How does a small protein grip a surface where greasy side chains sit among charges and exposed backbone? It has to cover the hydrophobic parts while offering partners to the polar groups it takes away from water. That is the problem posed by this site on an ImmA/IrrE family metallo-endopeptidase from an unclassified Curtobacterium.

The target sequence, possibly one domain of the protein, is: MKDLIALAASYGVRIVYCHIDDANGFYDVEDSAVKVDISLTPDEKRSVIAHELGHVHHGHTCGGVHNSRIERQARAYAAYLLVHPIDYAAAERVSADAFHIAEELGVTVELIDDYRAMCIQRLGERTYGRSPRGHLTNDLARALS

The starting design, a three-helix minibinder of 87 residues, is: SNWNEAKQEEMEDRVGEKAIERMKEHNIKAMSKEELKALGEKYFKQLFAEFIKEEKVDLSERVLELILGQALYMFKDEVNNAWDLAQ

Folding the sequences together gives this model.
Amino acid sequence: MKDLIALAASYGVRIVYCHIDDANGFYDVEDSAVKVDISLTPDEKRSVIAHELGHVHHGHTCGGVHNSRIERQARAYAAYLLVHPIDYAAAERVSADAFHIAEELGVTVELIDDYRAMCIQRLGERTYGRSPRGHLTNDLARALS
Amino acid sequence: SNWNEAKQEEMEDRVGEKAIERMKEHNIKAMSKEELKALGEKYFKQLFAEFIKEEKVDLSERVLELILGQALYMFKDEVNNAWDLAQ
Repeated sequence: MKDLIALAASYGVRIVYCHIDDANGFYDVEDSAVKVDISLTPDEKRSVIAHELGHVHHGHTCGGVHNSRIERQARAYAAYLLVHPIDYAAAERVSADAFHIAEELGVTVELIDDYRAMCIQRLGERTYGRSPRGHLTNDLARALS
Repeated sequence: SNWNEAKQEEMEDRVGEKAIERMKEHNIKAMSKEELKALGEKYFKQLFAEFIKEEKVDLSERVLELILGQALYMFKDEVNNAWDLAQ
């Protein structure tokens, strides 16, 4: 579990494990908590936490539901957060099979698929919400205004 | 190789800042969103290559390709957001 708990804390967000009937996890805005289904595997928990932190990072407030662009942003963020290029390349050299790479990196296969799509620019280029990164966006926005 | 999260962030900040400075040399207010993204991508790739050379980064072509792809995706998102904010 790379420093996901520390990253969540930097947003003022707690990680809470509980039983969830109809989802793997969600960001509870009112409780300032990412809630994760306790029955998930460790790899699934890491991937879900990173995904929900993608919603927090982008300022998504709609309960993480329904907008395909919002979900693509969260998927890209989770892939960016959990997959390091050196580790990916090392796993890939042994086998390019996505299940192998997912197992080696301790993430879900869906997250590996998202990483591949991001690196070839297929995951989607339109975004919603504010960029919390700030300084590059703000610098360029000033020049455009 | 010493490529860690901190080095990735340093590269993204330095390359991104330089790319934006080069973009500002153009009449970017007159560009479409797609033209702006293409300009940003061009400069980001050029300046990434310069960063790798200056820092004498010793990584395989495949690793550098992944590093660039990941960083460029994020930079283009910054450009999208800037364009949207300026509207």

Helices 1 and 3 of the binder supply most of its contacts. Each step applies a few mutations to the best design so far. All structures and effects here come from comparing computer predictions of the interface, and none is measured. Target residues are always marked as the target's; all others belong to the binder.

Step 1 is K37A+G69N+E78V. K37, in helix 2, has no steady target contact. In helix 3, the G69 backbone hydrogen-bonds to target Q121, while E78 lies against target L136 and hydrogen-bonds to target T137. The combination is predicted to be deleterious. N69 meets target C119, and V78 still touches target L136 but cannot make the glutamate's hydrogen bonds, a plausible source of the loss.

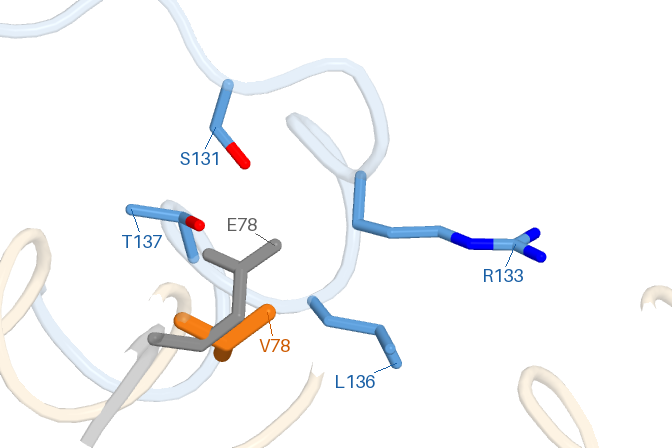
E78V near target S131, R133, L136 and T137, with the old side chain gray, the new one orange and target residues blue. These views use one predicted model apiece and draw its polar contacts as dashes; the text counts only contacts that most of the models share.

Step 2, R62Q+L66A+K76R, stays within helix 3. R62 forms a salt bridge with target E92, L66 nestles among target Y88, A89 and C119, and K76 grazes target Q121. By the model, this variant is far less likely to bind. It cannot be placed reliably on the target, perhaps because it gives up both a charge pair and hydrophobic bulk.

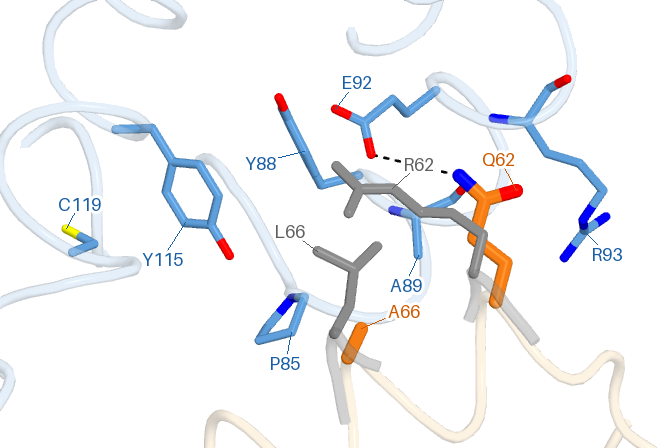
L66A and R62Q beside target Y88, A89, E92 and C119.

In step 3, K29L+R62S changes the same arginine along with a loop lysine that rests on target L144 and hydrogen-bonds to the backbone of target S145. The pair is predicted to be very harmful, and no dependable arrangement emerges. Losing the salt bridge to target E92 is again a suspect, though the loop mutation could matter too.

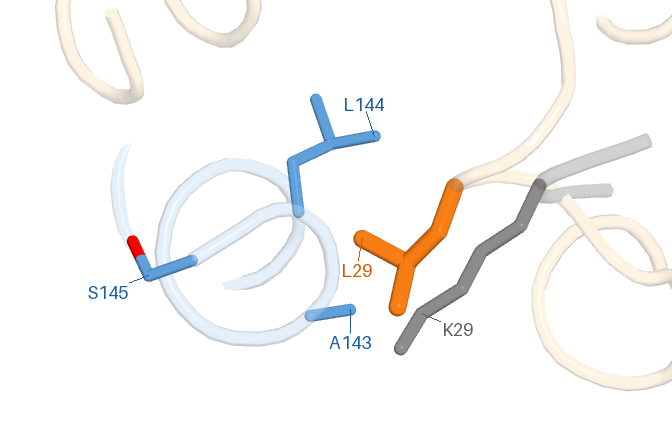
K29L next to target A143, L144 and S145.

Step 4 tries E21Q+L66H+N81L. E21, in helix 1, has no regular partner, L66 covers the patch at target Y88, and N81 only brushes target T127, G129 and T137. The result is predicted to be strongly deleterious. The binder's placement becomes uncertain, and a polar imidazole may be a poor substitute for leucine on that largely hydrophobic patch.

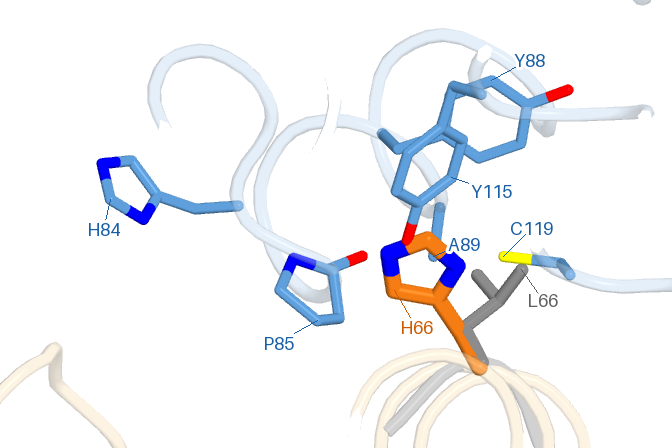
L66H, overlaid on the earlier pose, with target Y88, A89 and C119.

Step 5, E21R+L66E, reverses the charge at the unengaged position 21 and puts an acid where leucine meets target Y88, A89 and C119. Binding becomes much less likely, by the model, which finds no convincing complex. Burying a carboxylate without a partner is costly, making L66E the likelier cause.

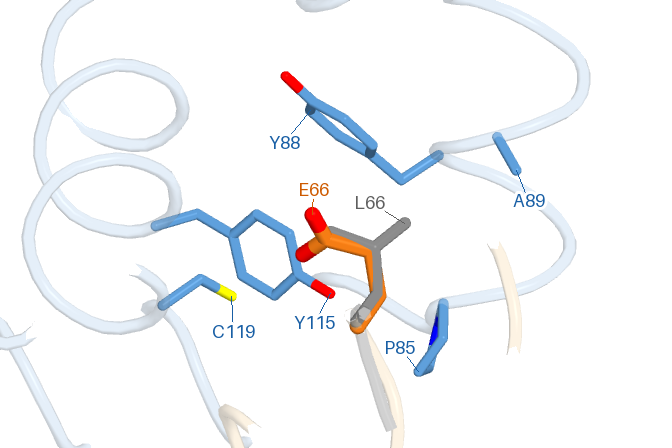
L66E, overlaid on the earlier pose, among target P85, Y88, A89 and C119.

Step 6 combines W3F+Q70S+D77H. W3, near the N-terminus, skims target I86. In helix 3, Q70 lies against target Y80 and M118 and hydrogen-bonds to target Y115, while D77 hydrogen-bonds to target T127. These mutations are predicted to be very harmful and leave no trustworthy structure to inspect. Serine may be too short to fill the glutamine's place, and histidine may not reproduce the aspartate's bonding.

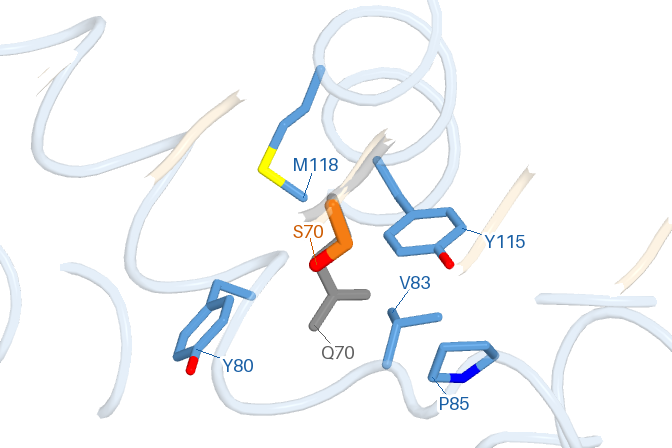
Q70S, overlaid on the earlier pose, with target Y80, Y115 and M118.

Step 7 is E5S+K37L+R62Y. E5, in helix 1, leans on target H84, K37 is unengaged, and R62 pairs with target E92. The set is predicted to be harmful. S5 hardly reaches target H84, and L66 loses touch with target A89. Y62 lies against target E92 and hydrogen-bonds to it, which may only partly replace a salt bridge.

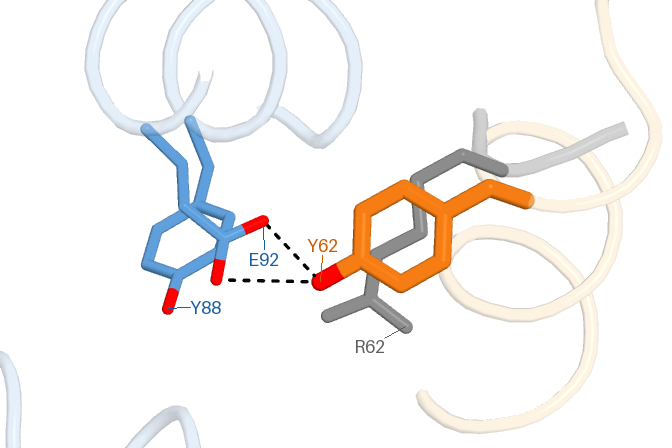
R62Y beside target Y88 and E92.

Step 8 makes V63A+A71S+E78Q in helix 3. V63 touches target I86, A71 has no consistent contact, and E78 hydrogen-bonds to target T137. This design is less likely to bind, by the model. A63 makes only faint contact, Q78 stays on target L136 without the hydrogen bonds, and D77 lets go of target T127. Since even the similarly sized amide drops those bonds, position 78 may need a carboxylate.

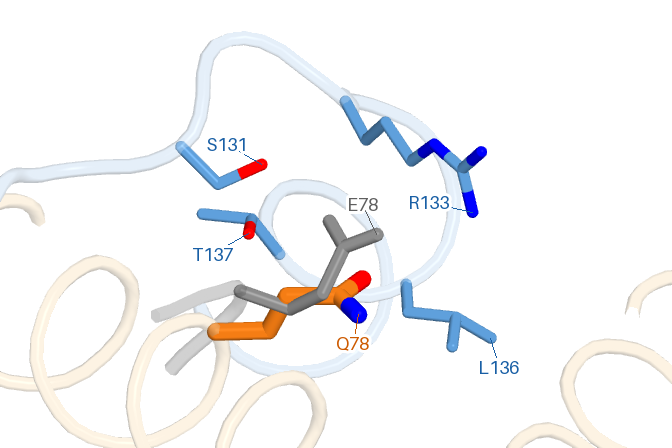
E78Q near target S131, R133, L136 and T137.

In step 9, L66M+I67Y+A86Y alters hydrophobic contacts along helix 3: L66 at the target Y88 patch, I67 on target P85 and A86 on target L144. The effect is predicted to be severely deleterious, with no reliable docking. The tyrosines may crowd places suited to smaller residues, so methionine cannot be judged separately.

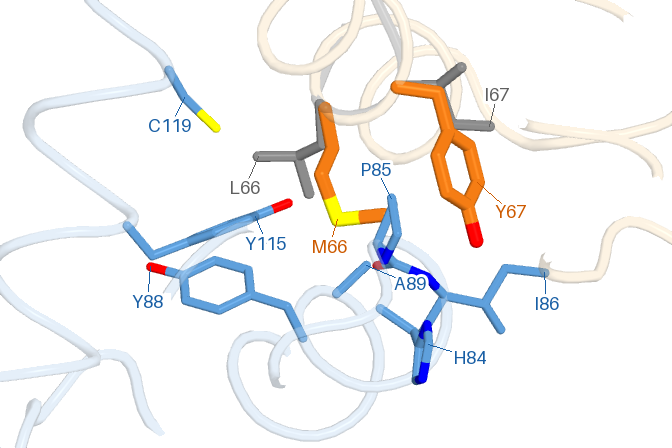
L66M and I67Y, overlaid on the earlier pose, with target P85, I86, Y88 and A89.

Step 10 brings E9R+Q70L+L72T. E9 has no steady partner, Q70 hydrogen-bonds to target Y115, and L72 grazes target Q121. Together they are predicted to be deleterious. R9 just reaches target Y80, T72 is unengaged, and L70 settles against target Y80, P85 and C119. That packing may not repay the hydrogen bonds lost at position 70 and between D77 and target T127.

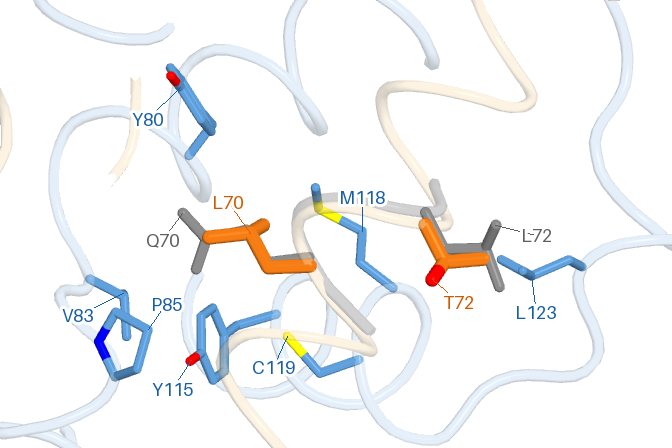
Q70L and L72T with target Y80, P85, Y115 and C119.

Step 11 is E12M+Q70N+A82E. E12, in helix 1, hydrogen-bonds to target Y80, which Q70 also touches, and A82 sits against target T137, L140 and A141. The model rates the variant less likely to bind. The binder shifts, and although E82 keeps the alanine's neighbors, M12 and N70 make only glancing contacts. Loosening the hold around target Y80 is a reasonable explanation.

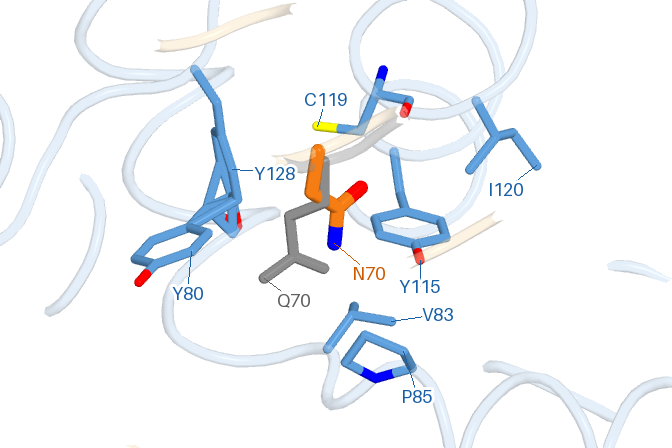
Q70N near target Y80, P85, Y115 and C119.

Step 12, E12Y+Q70I, replaces those same partners of target Y80 with an aromatic and a branched side chain. This is predicted to be harmful. The binder moves, leaving Y12 on target L136 and I70 on target L123. These contacts apparently do not make up for the lost hydrogen bonds to target Y80 and Y115.

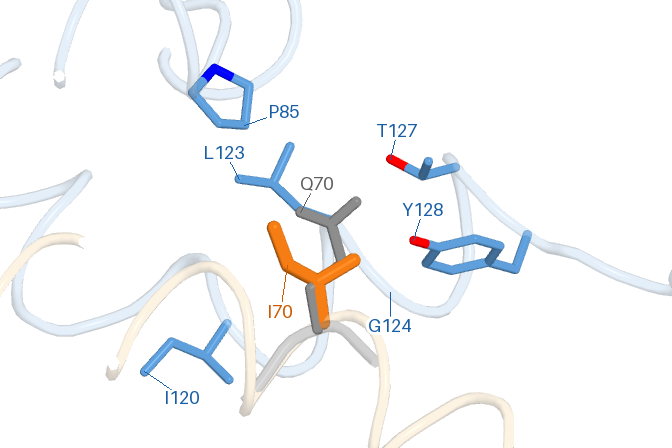
Q70I, with the old binder overlaid on the new pose, near target I120, L123 and Y128.

Step 13 tests K24M+F75I. K24, in helix 1, forms a salt bridge with target D139 and touches target A143, while F75 lightly brushes target L136. The pair is predicted to be strongly deleterious, and the complex is no longer well defined. Methionine cannot supply the charge, though replacing F75 might also disturb the binder's own packing.

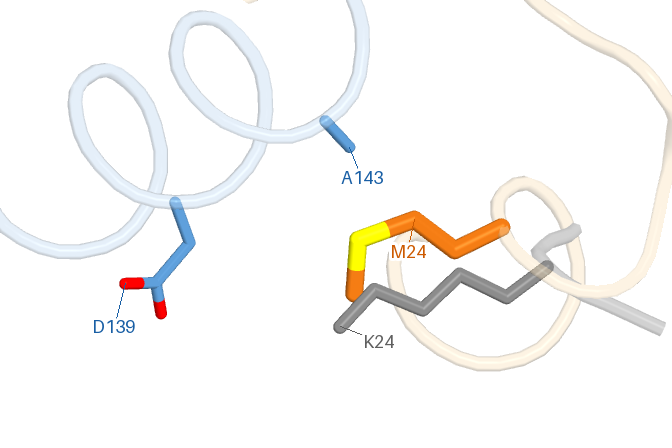
K24M beside target D139 and A143.

Step 14 is E5F+E17L+L66G. E5 touches target H84, E17 hydrogen-bonds to target H135, and L66 covers the target Y88 patch. By the model, binding is less likely. F5 finds target Y80 and L81, L17 finds target L136, and G66 scarcely contacts anything. The drop is milder than in the other L66 variants, possibly because the new helix 1 packing compensates, so the modelled complex can form without that leucine.

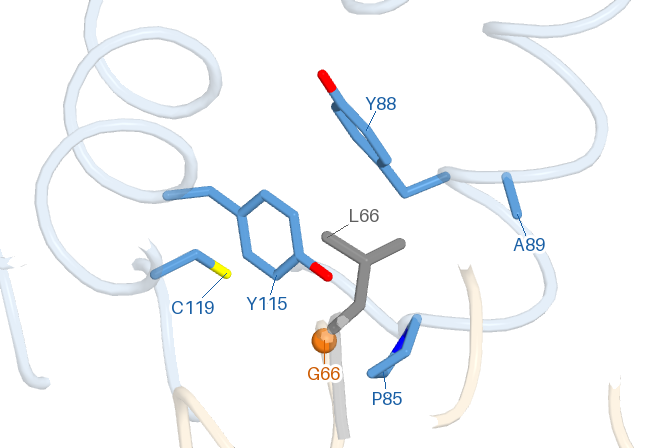
L66G facing target P85, Y88, A89, Y115 and C119.

Step 15, E5R+Q70F, changes the glutamate on target H84 and the glutamine among target Y80, Y115 and M118. It is predicted to be beneficial and becomes the best design so far. R5 lies along target Y80 and L81, hydrogen-bonding to the latter's backbone, and F70 fits against target Y80, Y115, M118 and C119. E9 takes over from E12 in bonding to target Y80. A flat ring may suit this tyrosine-lined site, but either mutation could account for the gain.

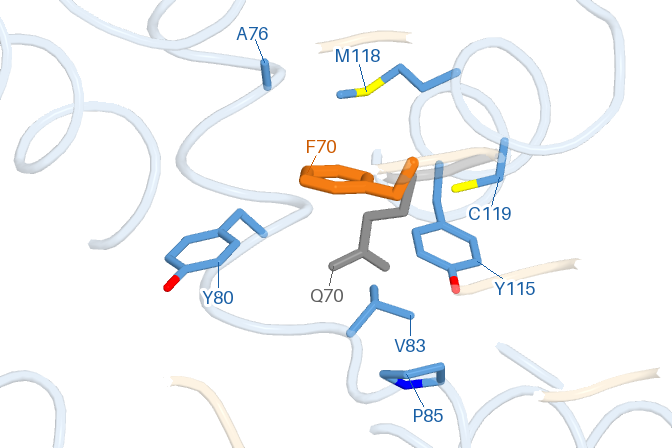
Q70F among target Y80, Y115, M118 and C119.

Step 16 adds E12F+L72M+D77S to that design. Here E12 forms a salt bridge with target R130, L72 grazes target R122, and D77 hydrogen-bonds to the backbone of target T127 and Y128. The additions are predicted to be very harmful. No credible placement remains, perhaps because both acids help secure this target loop.

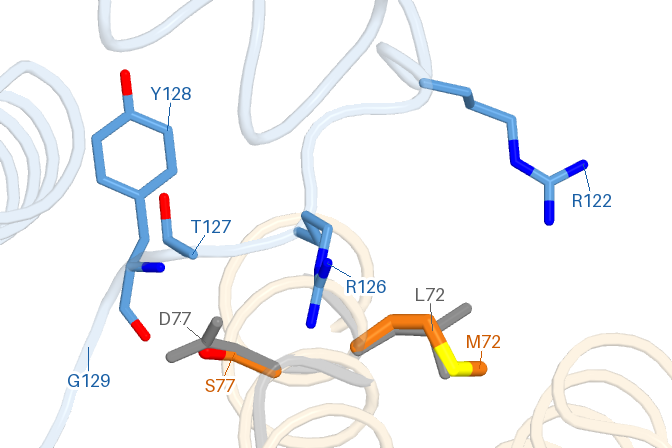
D77S and L72M, overlaid on the earlier pose, with target R122, T127 and Y128.

Step 17 is D13E+K37L+F70H. D13, in helix 1, pairs with target R130, K37 remains unengaged, and F70 occupies the site between target Y80 and Y115. The variant is more likely to bind, by the model, and all three mutations carry forward. The binder shifts: E13 rests on target H135, the N4 and R5 backbones hydrogen-bond to target H84, and H70 touches target Y80, P85 and M118 while hydrogen-bonding to target Y115. Histidine may combine ring packing with glutamine's polarity, although its contribution is not isolated. L37 has no steady target contact.

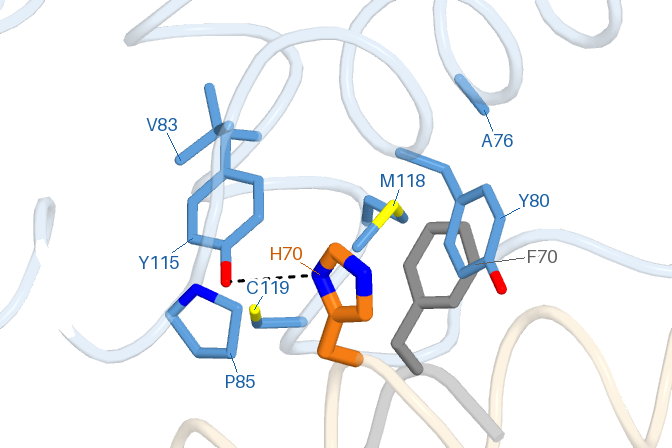
F70H among target Y80, P85, Y115 and M118.

Step 18 tries R5E+K53A+I67V. R5 now sits against target H84, K53 in helix 2 has no regular partner, and I67 touches target P85. The outcome is predicted to be strongly deleterious. Yet E5 hydrogen-bonds to target H84 and V67 still meets target P85, so the local contacts hardly explain so large a drop. Elsewhere, N4 and E12 lose their bonds to target H84 and Y80, respectively; the charge reversal may unsettle helix 1.

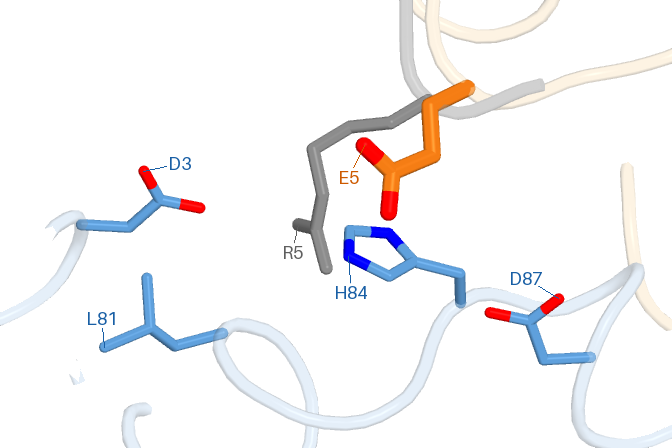
R5E near target D3, L81, H84 and D87.

Step 19 makes N4S+V63A+K76L. The N4 backbone hydrogen-bonds to target H84, V63 now only skims target I86 and A89, and K76 grazes target Q121. The set is predicted to be helpful and is kept. S4 and A63 make faint contacts, while L76 lies against target R126. The W3 backbone bonds to target H84, and salt bridges form from E12 to target R133 and from E41 to target R122. Replacing a positive charge with a hydrophobic group beside an arginine may help, but the three mutations share the result.

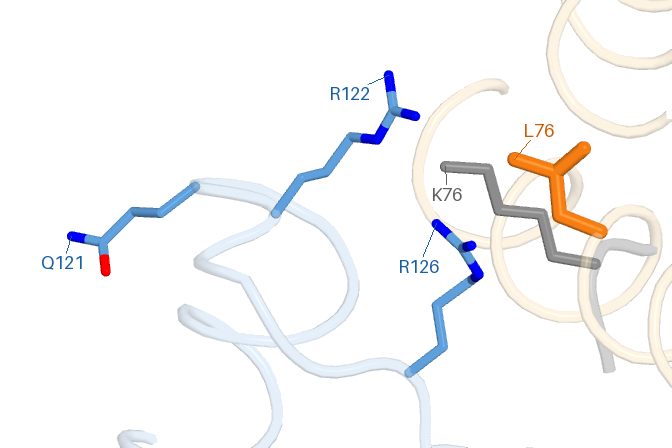
K76L beside target Q121, R122 and R126.

That design is the best overall and, by the model, far more likely to bind than the start, with a confidently predicted interface. It carries N4S+E5R+D13E+K37L+V63A+Q70H+K76L.

Its sequence is: SNWSRAKQEEMEERVGEKAIERMKEHNIKAMSKEELLALGEKYFKQLFAEFIKEEKVDLSERALELILGHALYMFLDEVNNAWDLAQ

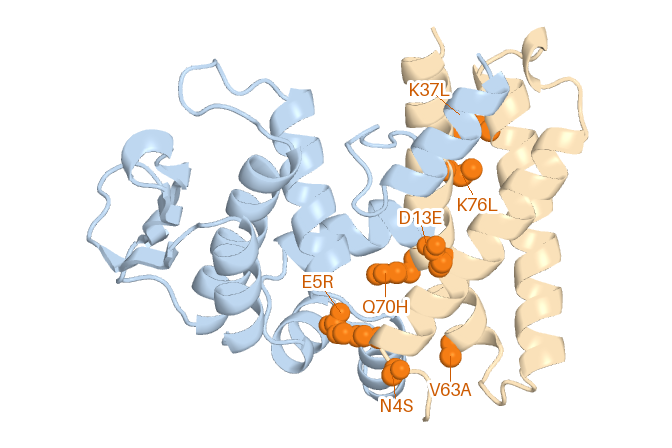
The whole final complex, with the target pale blue, the binder pale orange and side chains that differ from the start as orange spheres.

Because every step changes several residues, the preferences of individual positions are inferences. The predictions favor a hydrophobic face on helix 3, with L66 against target Y88 and A89 and I67 against target P85. Position 70 seems to want a flat ring beside target Y80, such as a histidine that can also hydrogen-bond to target Y115, and leucine suits position 76 beside target R126. I20, M23, I28, L36, V79, A82 and A86 cover the hydrophobic stretch from target L136 to L144, though most of these go untested.

Around that packing, the predictions favor well-matched charged side chains: R62 for target E92, K24 for target D139, arginine at position 5 near target L81 and H84, and acids at 12, 77 and 78 for target Y80 and the target loop from T127 to R133. They argue against shrinking L66 or making it polar, using short or aliphatic side chains at 70, adding bulky rings at both 67 and 86, and removing the charged groups that partner the target's polar surface.